Side-chain replacements in a minibinder against NusG

The target was the bacterial antitermination protein NusG, a transcription factor that associates with RNA polymerase. Its binding site consisted of strand and loop residues, with a few helical ones, and mixed hydrophobic side chains with positively charged ones. The binder was an 84-residue minibinder.

Target sequence, which may represent a single domain: MKKKWFVVYTKSQQELKVSERLSAMGIKNYCPTITVLKQYSDRKKKVEKPLLSSYVMVNIEENKRNKVFSCVGVVRYLFFLGKPAIVASKEISMMQNHLNGLYSDIKVTKLLVGEIHTIKEGPFSGISGRVVETDNTKVKLELASLGMSIFLKKQVA

Starting binder sequence: ESLFEFINRKNPSFLTEKEKKEVADQFVDGLGGIEVLKKISEEQLLDNAEVFVKEYSFFLKKLSEEEVEIIKKIIKKYWKKLKQ

Modelled complex:
């Protein structure tokens, strides 16, 4: 069976712990993170946080998907448009390669159903996992497999 | 009795038969199947149902807060039946 990248929901604030537990069970997984600058009363501190709250990607054979439910903190698999969400390998690689740097803000926007159909059926059909840098201070990540746009604000200094 | 048959018998007026089947199939499959459903705790069930209904409402059919609660109650009643 070919392995695919599925998405599990985790309990809030347990994404990294779930990722560690899945790895200990021999399940290949990816929890994308970014470094953000958190304001304290008189200074700023770098903090690592999950890019996608409550999401961990798991690379597993479809017939073995139930193994994740032995992991404390896993809630359920994500469905997208009525089917299990499957993240394209290039979307995984895009995140692994482009989440370097320091950010001051993150905003995640879900695409409308009509927008998703346009991507899958229009002249850009089959295009997923791209980075769009809108200017010197902002980055947009498009995850067509999950119907999401992620907006990151770079920390310039 | 399947979750679809249970939902159909409870007959929430705001769901079509196709939508009742979608809710049943997606909830059970995303949770890992009926054998997992039989074994989870109430806390796990409520967490799962909350995530599922919010996601379903966002992507497939917008639901009012009342409609969300009705579906969650039906799912919880079914789970209690399986625990018997």
């Amino acid at each position: 069976m070919k392995k695919k990248w599925f998405v599990v929901y985790t309990k809030s604030q347990q994404e990294l712990k779930v990722s560690e537990r899945l790895s200990a069970m021999g399940i290949k997984n990816y929890c994308p993170t970014i470094t953000v600058l958190k304001q304290y009363s008189d200074r700023k501190k770098k903090v690592e946080k999950p890019l996608l709250s409550s999401y961990v990607m798991v690379n597993i054979e479809e017939n073995k998907r139930n193994k994740v439910f032995s992991c404390v903190g896993v809630v359920r698999y994500l469905f997208f448009l009525g089917k299990p969400a499957i993240v394209a390998s290039k979307e995984i690689s895009m995140m692994q390669n482009h989440l370097n740097g320091l950010y001051s803000d993150i905003k995640v926007t879900k695409l409308l159903v009509g927008e998703i159909h346009t991507i899958k059926e229009g002249p850009f059909s089959g295009i997923s996992g791209r980075v769009v840098e809108t200017d010197n201070t902002k980055v947009k990540l498009e995850l067509a497999s999950l119907g999401m746009s992620i907006f990151l604000k770079k920390q310039v200094a | 009795e399947s979750l679809f048959e249970f939902i159909n018998r409870k007959n929430p007026s705001f769901l079509t038969e196709k939508e009742k089947k979608e809710v049943a199939d997606q909830f059970v499959d995303g949770l890992g199947g009926i054998e997992v459903l039989k074994k989870i705790s109430e806390e796990q069930l409520l967490d799962n149902a909350e995530v599922f209904v919010k996601e379903y409402s966002f992507f497939l059919k917008k639901l009012s807060e009342e409609e969300v609660e009705i579906i969650k109650k039906i799912i919880k009643k079914y789970w209690k039946k399986l625990k018997q």

In the starting complex, binder helix 2 lay against target Arg65, Arg76, Tyr77, Phe79 and Gly82. Binder helix 4 ran from target Lys11 past Val75, Arg76 and Tyr9 to the Leu78–Gly82 loop and Lys110. Each variant carried one replacement and was compared with the incumbent, the best design up to that point. All structures and binding outcomes were predicted by computation, and none was measured.

The Gln26→Glu variant was predicted to bind more loosely than the incumbent. Gln26, in binder helix 2, had rested against target Phe79 and Gly82 while its backbone hydrogen-bonded to Arg76. The variant could not be placed reliably on the target. Glutamate has nearly the shape of glutamine, so the cost may have come from holding a charge against this largely nonpolar patch.

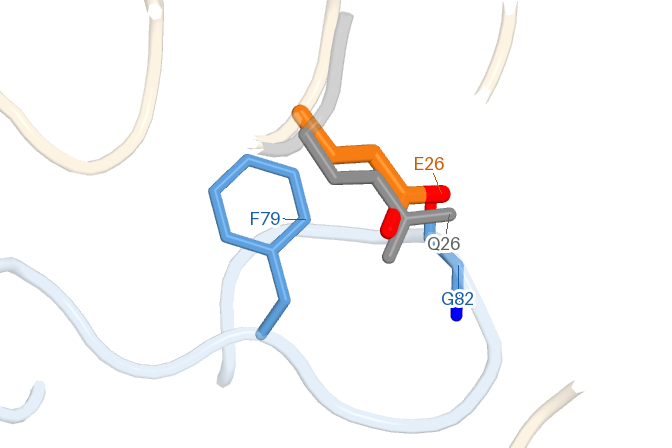
Gln26→Glu is shown with the old side chain in gray, the new one in orange, and target Phe79 and Gly82 in blue. Each close-up shows one of several predicted models, with close polar atoms joined by dashes; a bond that most other predictions lack is treated as absent in the text.

With Glu55→Trp, the modelled complex seemed far more loosely bound. Glu55, in binder helix 4, had hydrogen-bonded to target Tyr9 and touched Leu78. No dependable arrangement emerged for the variant, but a bulky indole would be a poor substitute for a flexible hydrogen-bond acceptor.

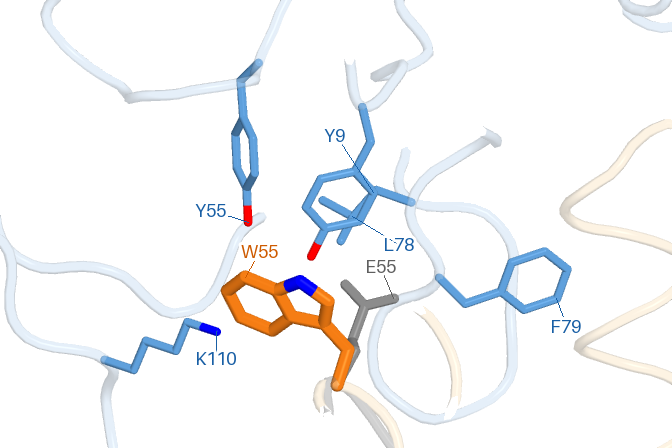
Glu55→Trp is overlaid on the earlier design's pose, with target Tyr9, Leu78, Phe79 and Lys110.

When Phe52→Glu was tried, predicted binding dropped. The ring of Phe52, in binder helix 4, had lain against target Arg76. Glutamate could in principle pair with arginine, but the variant's binding mode was uncertain. The result suggested that a broad aromatic surface suited this position better than an opposite charge.

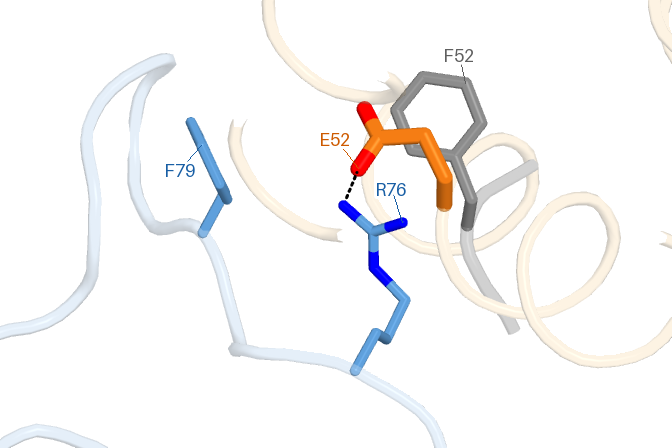
Phe52→Glu is shown with target Arg76 and Phe79.

The Asn48→Glu variant was computed to be a far looser binder than the incumbent. Asn48, in binder helix 4, had sat against target Val75 and Arg76, hydrogen-bonding to the backbone of the former and also to the latter. The new contacts could not be established. Glutamate is longer and cannot donate a hydrogen bond, so it may have fitted poorly despite the nearby positive charge.

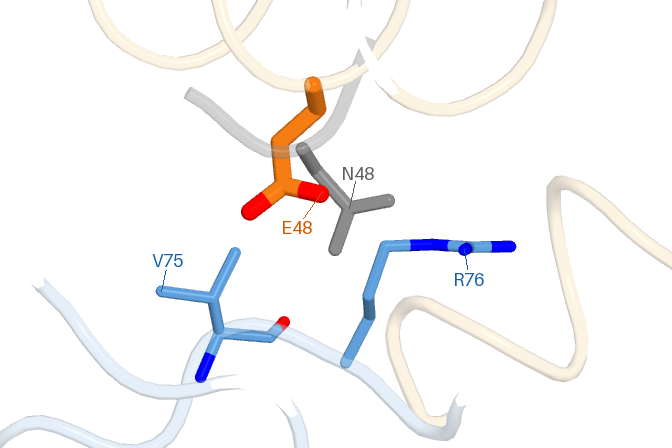
Asn48→Glu is shown with target Val75 and Arg76.

With Val51→Trp, the complex seemed less tightly bound in the prediction. Val51, in binder helix 4, had nestled against target Tyr9 and Arg76. The variant had no well-defined position on the target, possibly because a space suited to valine could not hold tryptophan.

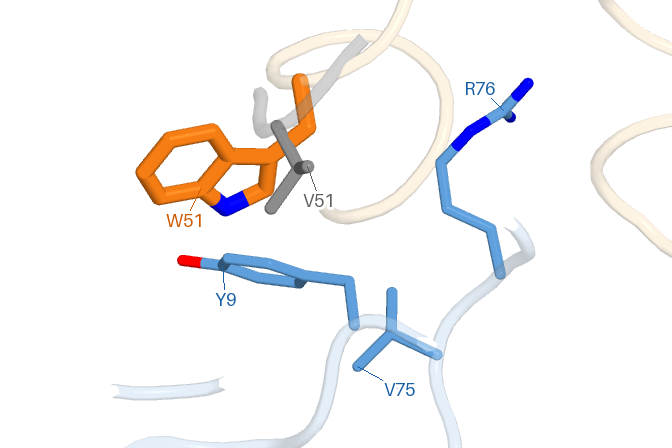
Val51→Trp is shown with target Tyr9, Val75 and Arg76.

On testing Glu55→Leu, modelled binding fell sharply, and no trustworthy complex was obtained. Leucine might have preserved the contact with target Leu78, but it could not hydrogen-bond to Tyr9. Together with the tryptophan result, this pointed to a need for polarity at binder position 55.

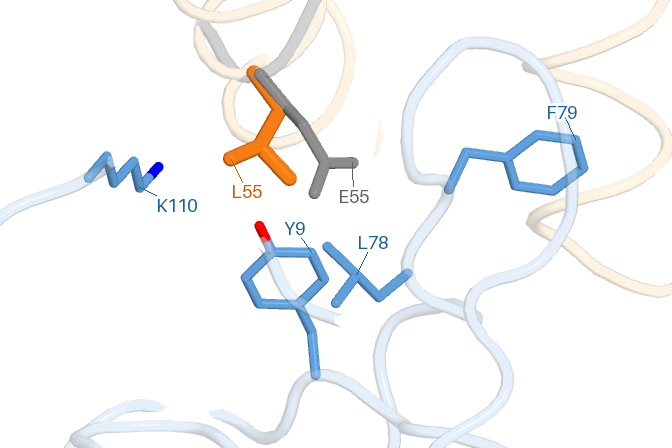
Glu55→Leu is overlaid on the earlier design's pose, with target Tyr9, Leu78, Phe79 and Lys110.

The Leu31→Glu variant was expected to bind far more loosely than the incumbent. Leu31, in binder helix 2, had only grazed target Phe69 and Arg76, and the variant's placement was unresolved. Such light contacts did not explain so large a loss. The leucine may have supported the binder's own hydrophobic packing.

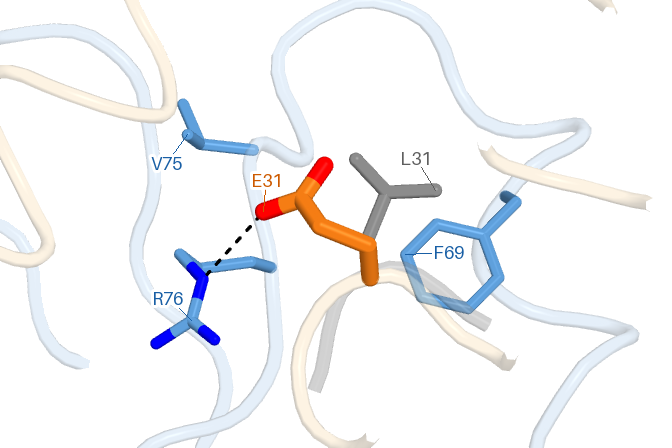
Leu31→Glu is shown with target Phe69, Val75 and Arg76.

With Leu31→Tyr, the computed complex seemed much more loosely bound and had no reliable geometry. Tyrosine offered ample nonpolar surface near target Phe69, but it is larger and more rigid than leucine and ends in a hydroxyl. Both results at binder position 31 were consistent with a space shaped for an aliphatic side chain.

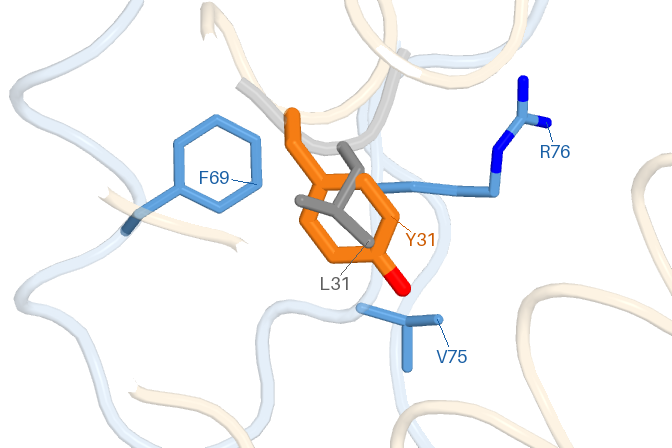
Leu31→Tyr is shown with target Phe69, Val75 and Arg76.

When Gln44→Arg was tried, predicted binding rose. Gln44, in binder helix 4, had made no consistent contact with the target, whereas arginine brushed target Phe69 and Val75. Its greater reach may have helped, although these faint contacts were at most a partial explanation. The variant became the incumbent, and Arg44 was carried forward.

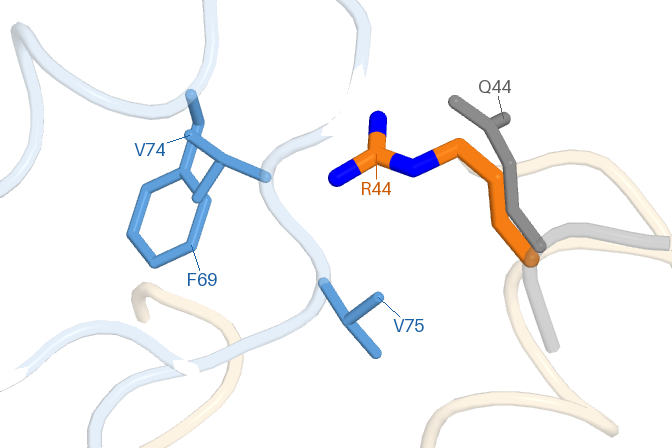
Gln44→Arg is shown with target Phe69, Val74 and Val75.

The Phe52→Asn variant was predicted to be far looser than the new incumbent. It removed the binder ring that had covered target Arg76, and its interface could not be defined. Both an acidic and a neutral polar residue had now done poorly here, which implicated the loss of the large aromatic side chain more than any particular charge.

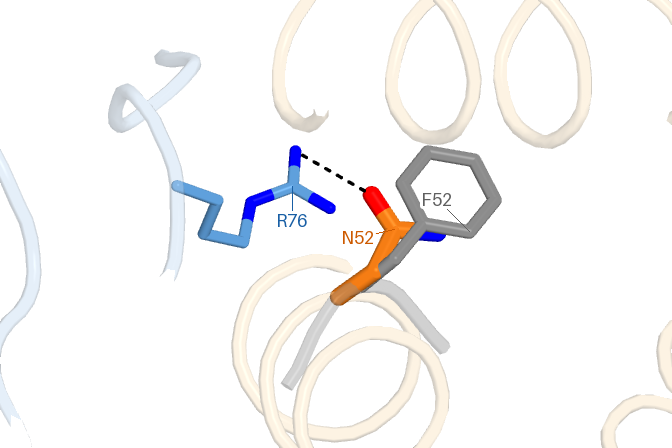
Phe52→Asn is shown with target Arg76.

With Phe27→Met, the modelled complex seemed more loosely bound. Either residue at this position in binder helix 2 hydrogen-bonded to target Arg76 through its backbone, so the contacts did not account for the difference. The rigid ring may have braced the helix better than flexible methionine did.

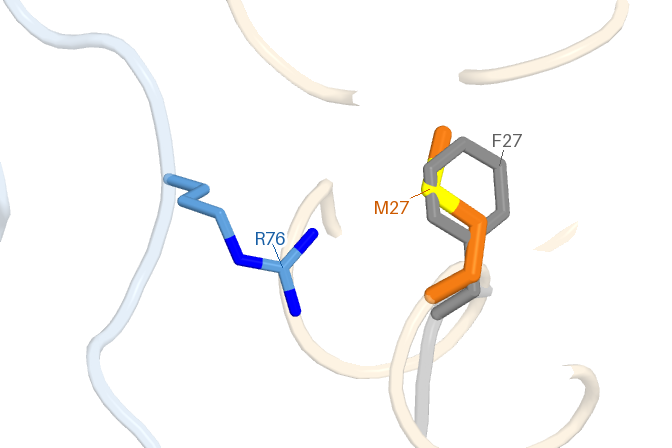
Phe27→Met is shown with target Arg76.

On testing Gln26→Ser, computed binding held about steady. Serine kept the backbone hydrogen bond to target Arg76 and the contact with Phe79, but no longer reached Gly82. Elsewhere, binder Glu22 met target Gly82 and binder Phe59 met target Met148, while the salt bridge from binder Glu43 to target Lys11 was lost. These shifts may have offset one another. The incumbent, with Gln26, was retained.

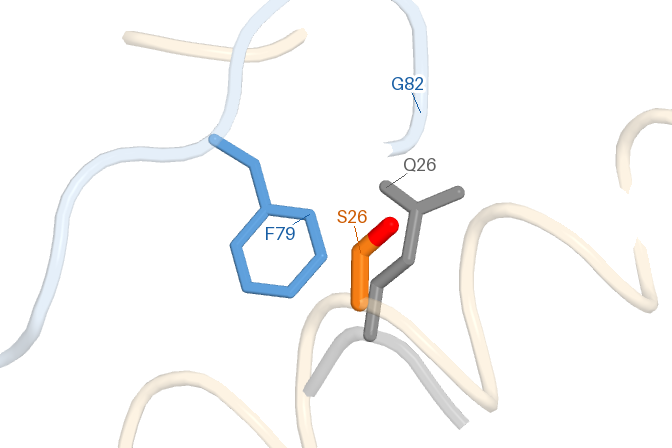
Gln26→Ser is shown with target Phe79 and Gly82.

The Asn48→Ile variant was modelled as a much looser binder than the incumbent, with no clear placement on the target. An isoleucine side chain could form neither of asparagine's hydrogen bonds, to target Arg76 and the Val75 backbone. Its branched hydrocarbon may also have crowded those polar groups.

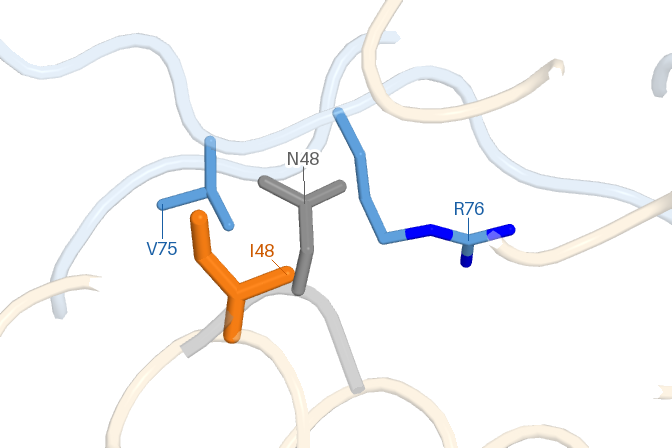
Asn48→Ile is shown with target Val75 and Arg76.

With Glu55→Trp, this time alongside Arg44, the predicted complex again seemed far more loosely bound, and its structure was uncertain. In this incumbent, binder Glu55 touched target Leu78 but lacked the hydrogen bond to Tyr9. Loss of that one bond therefore could not be the whole explanation, and a hydrophobic residue seemed more generally unsuited to the position.

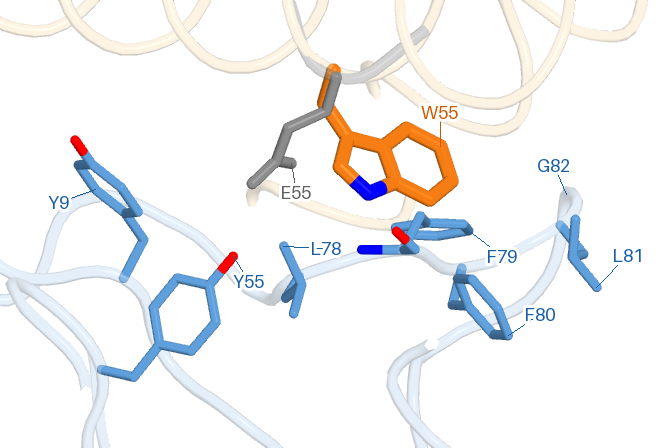
Glu55→Trp is overlaid on the earlier design's pose, with target Tyr9, Tyr55 and Leu78 through Gly82.

When Asn48→Ser was tried, predicted binding rose greatly. Serine still touched and hydrogen-bonded to target Arg76, but gave up asparagine's contacts with Val75. Binder Arg44, one helical turn away, now settled against target Phe69 and Val75 and hydrogen-bonded to the Val75 backbone. The smaller residue appeared to have made room for the arginine, although serine was not tested without it. The variant carrying Arg44 and Ser48 became the incumbent.

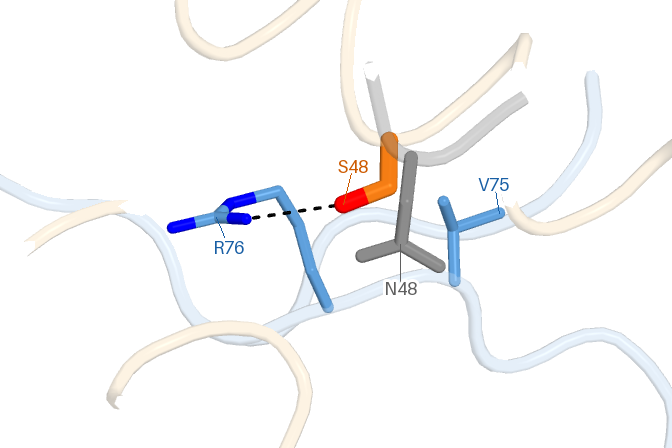
Asn48→Ser is shown with target Val75 and Arg76.

The Phe59→Gln variant was predicted to bind more tightly than the incumbent. Phe59, in binder helix 4, had by then been in contact with target Phe80, Leu81, Lys110 and Ile116. Glutamine stayed against Phe80 and formed a hydrogen bond to the Leu81 backbone. In addition, binder Arg44 gained a hydrogen bond to the backbone of target Val74, and binder Glu55 came against target Phe79 and hydrogen-bonded to its backbone. Pairing with these main-chain groups plausibly outweighed the lost hydrophobic contact. Gln59 joined Arg44 and Ser48 in the incumbent.

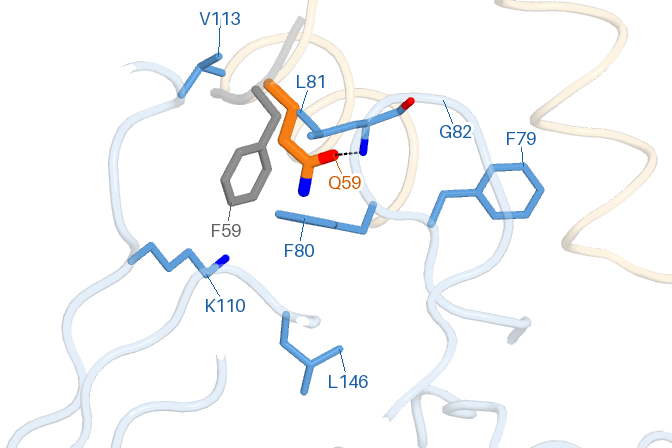
Phe59→Gln is shown with target Phe79, Phe80, Leu81, Gly82 and Lys110.

With Ser48→Lys, the modelled complex seemed far more loosely bound, and the binder could not be positioned with confidence. Binder Ser48 had offered a compact hydrogen-bond partner to target Arg76. Lysine would have put a long, positively charged side chain near both that arginine and binder Arg44, making crowding and repulsion plausible causes.

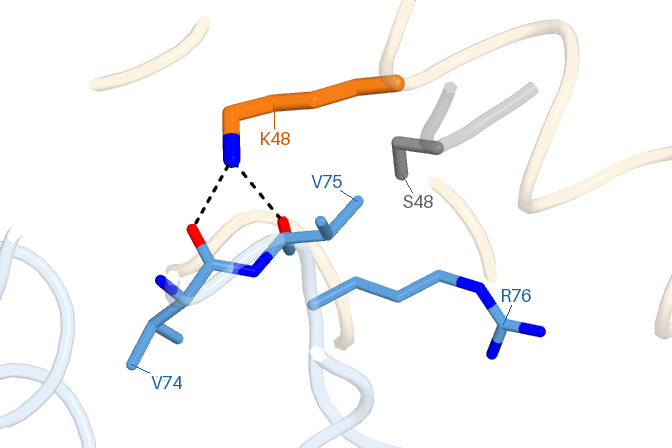
Ser48→Lys is shown with target Val74, Val75 and Arg76.

The best design overall combined Gln44→Arg, Asn48→Ser and Phe59→Gln, and was predicted to bind far more tightly than the starting design, with a confidently modelled interface.

Final binder sequence: ESLFEFINRKNPSFLTEKEKKEVADQFVDGLGGIEVLKKISEERLLDSAEVFVKEYSFQLKKLSEEEVEIIKKIIKKYWKKLKQ

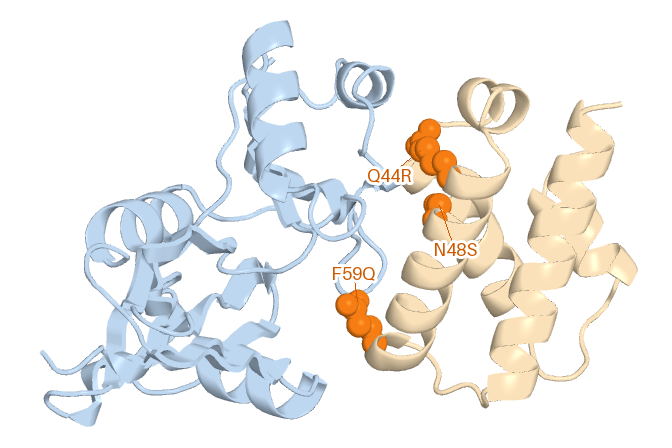
The whole final complex is shown with the target in pale blue, the binder in pale orange, and the side chains that differ from the start as orange spheres.

Taken together, the predictions favored a binder that surrounded target Arg76 and hydrogen-bonded to the target backbone at several points from Val74 to Leu81. On binder helix 4, this meant a long hydrogen-bond donor at position 44 (Arg), a small, neutral polar residue at 48 (Ser), a compact hydrophobic one at 51 (Val) and an aromatic ring at 52 (Phe). Farther along, polar Glu55 and Gln59 paired with the backbone of the target loop. On binder helix 2, the predictions favored neutral glutamine or serine at 26, phenylalanine at 27 and leucine at 31. The binder's backbone at 26, 27, 30 and 32 supplied further hydrogen bonds. Salt bridges joined binder Asp29 to target Arg65, and binder Glu43 and Asp47 to target Lys11, although those three binder residues were never varied.

The predictions disfavored glutamate at binder positions 26, 31, 48 and 52, even with target Arg76 close by. They also disfavored large aromatic residues at 31 and 51, hydrophobic residues at 55, isoleucine or lysine at 48, and removal of the rings at 27 and 52.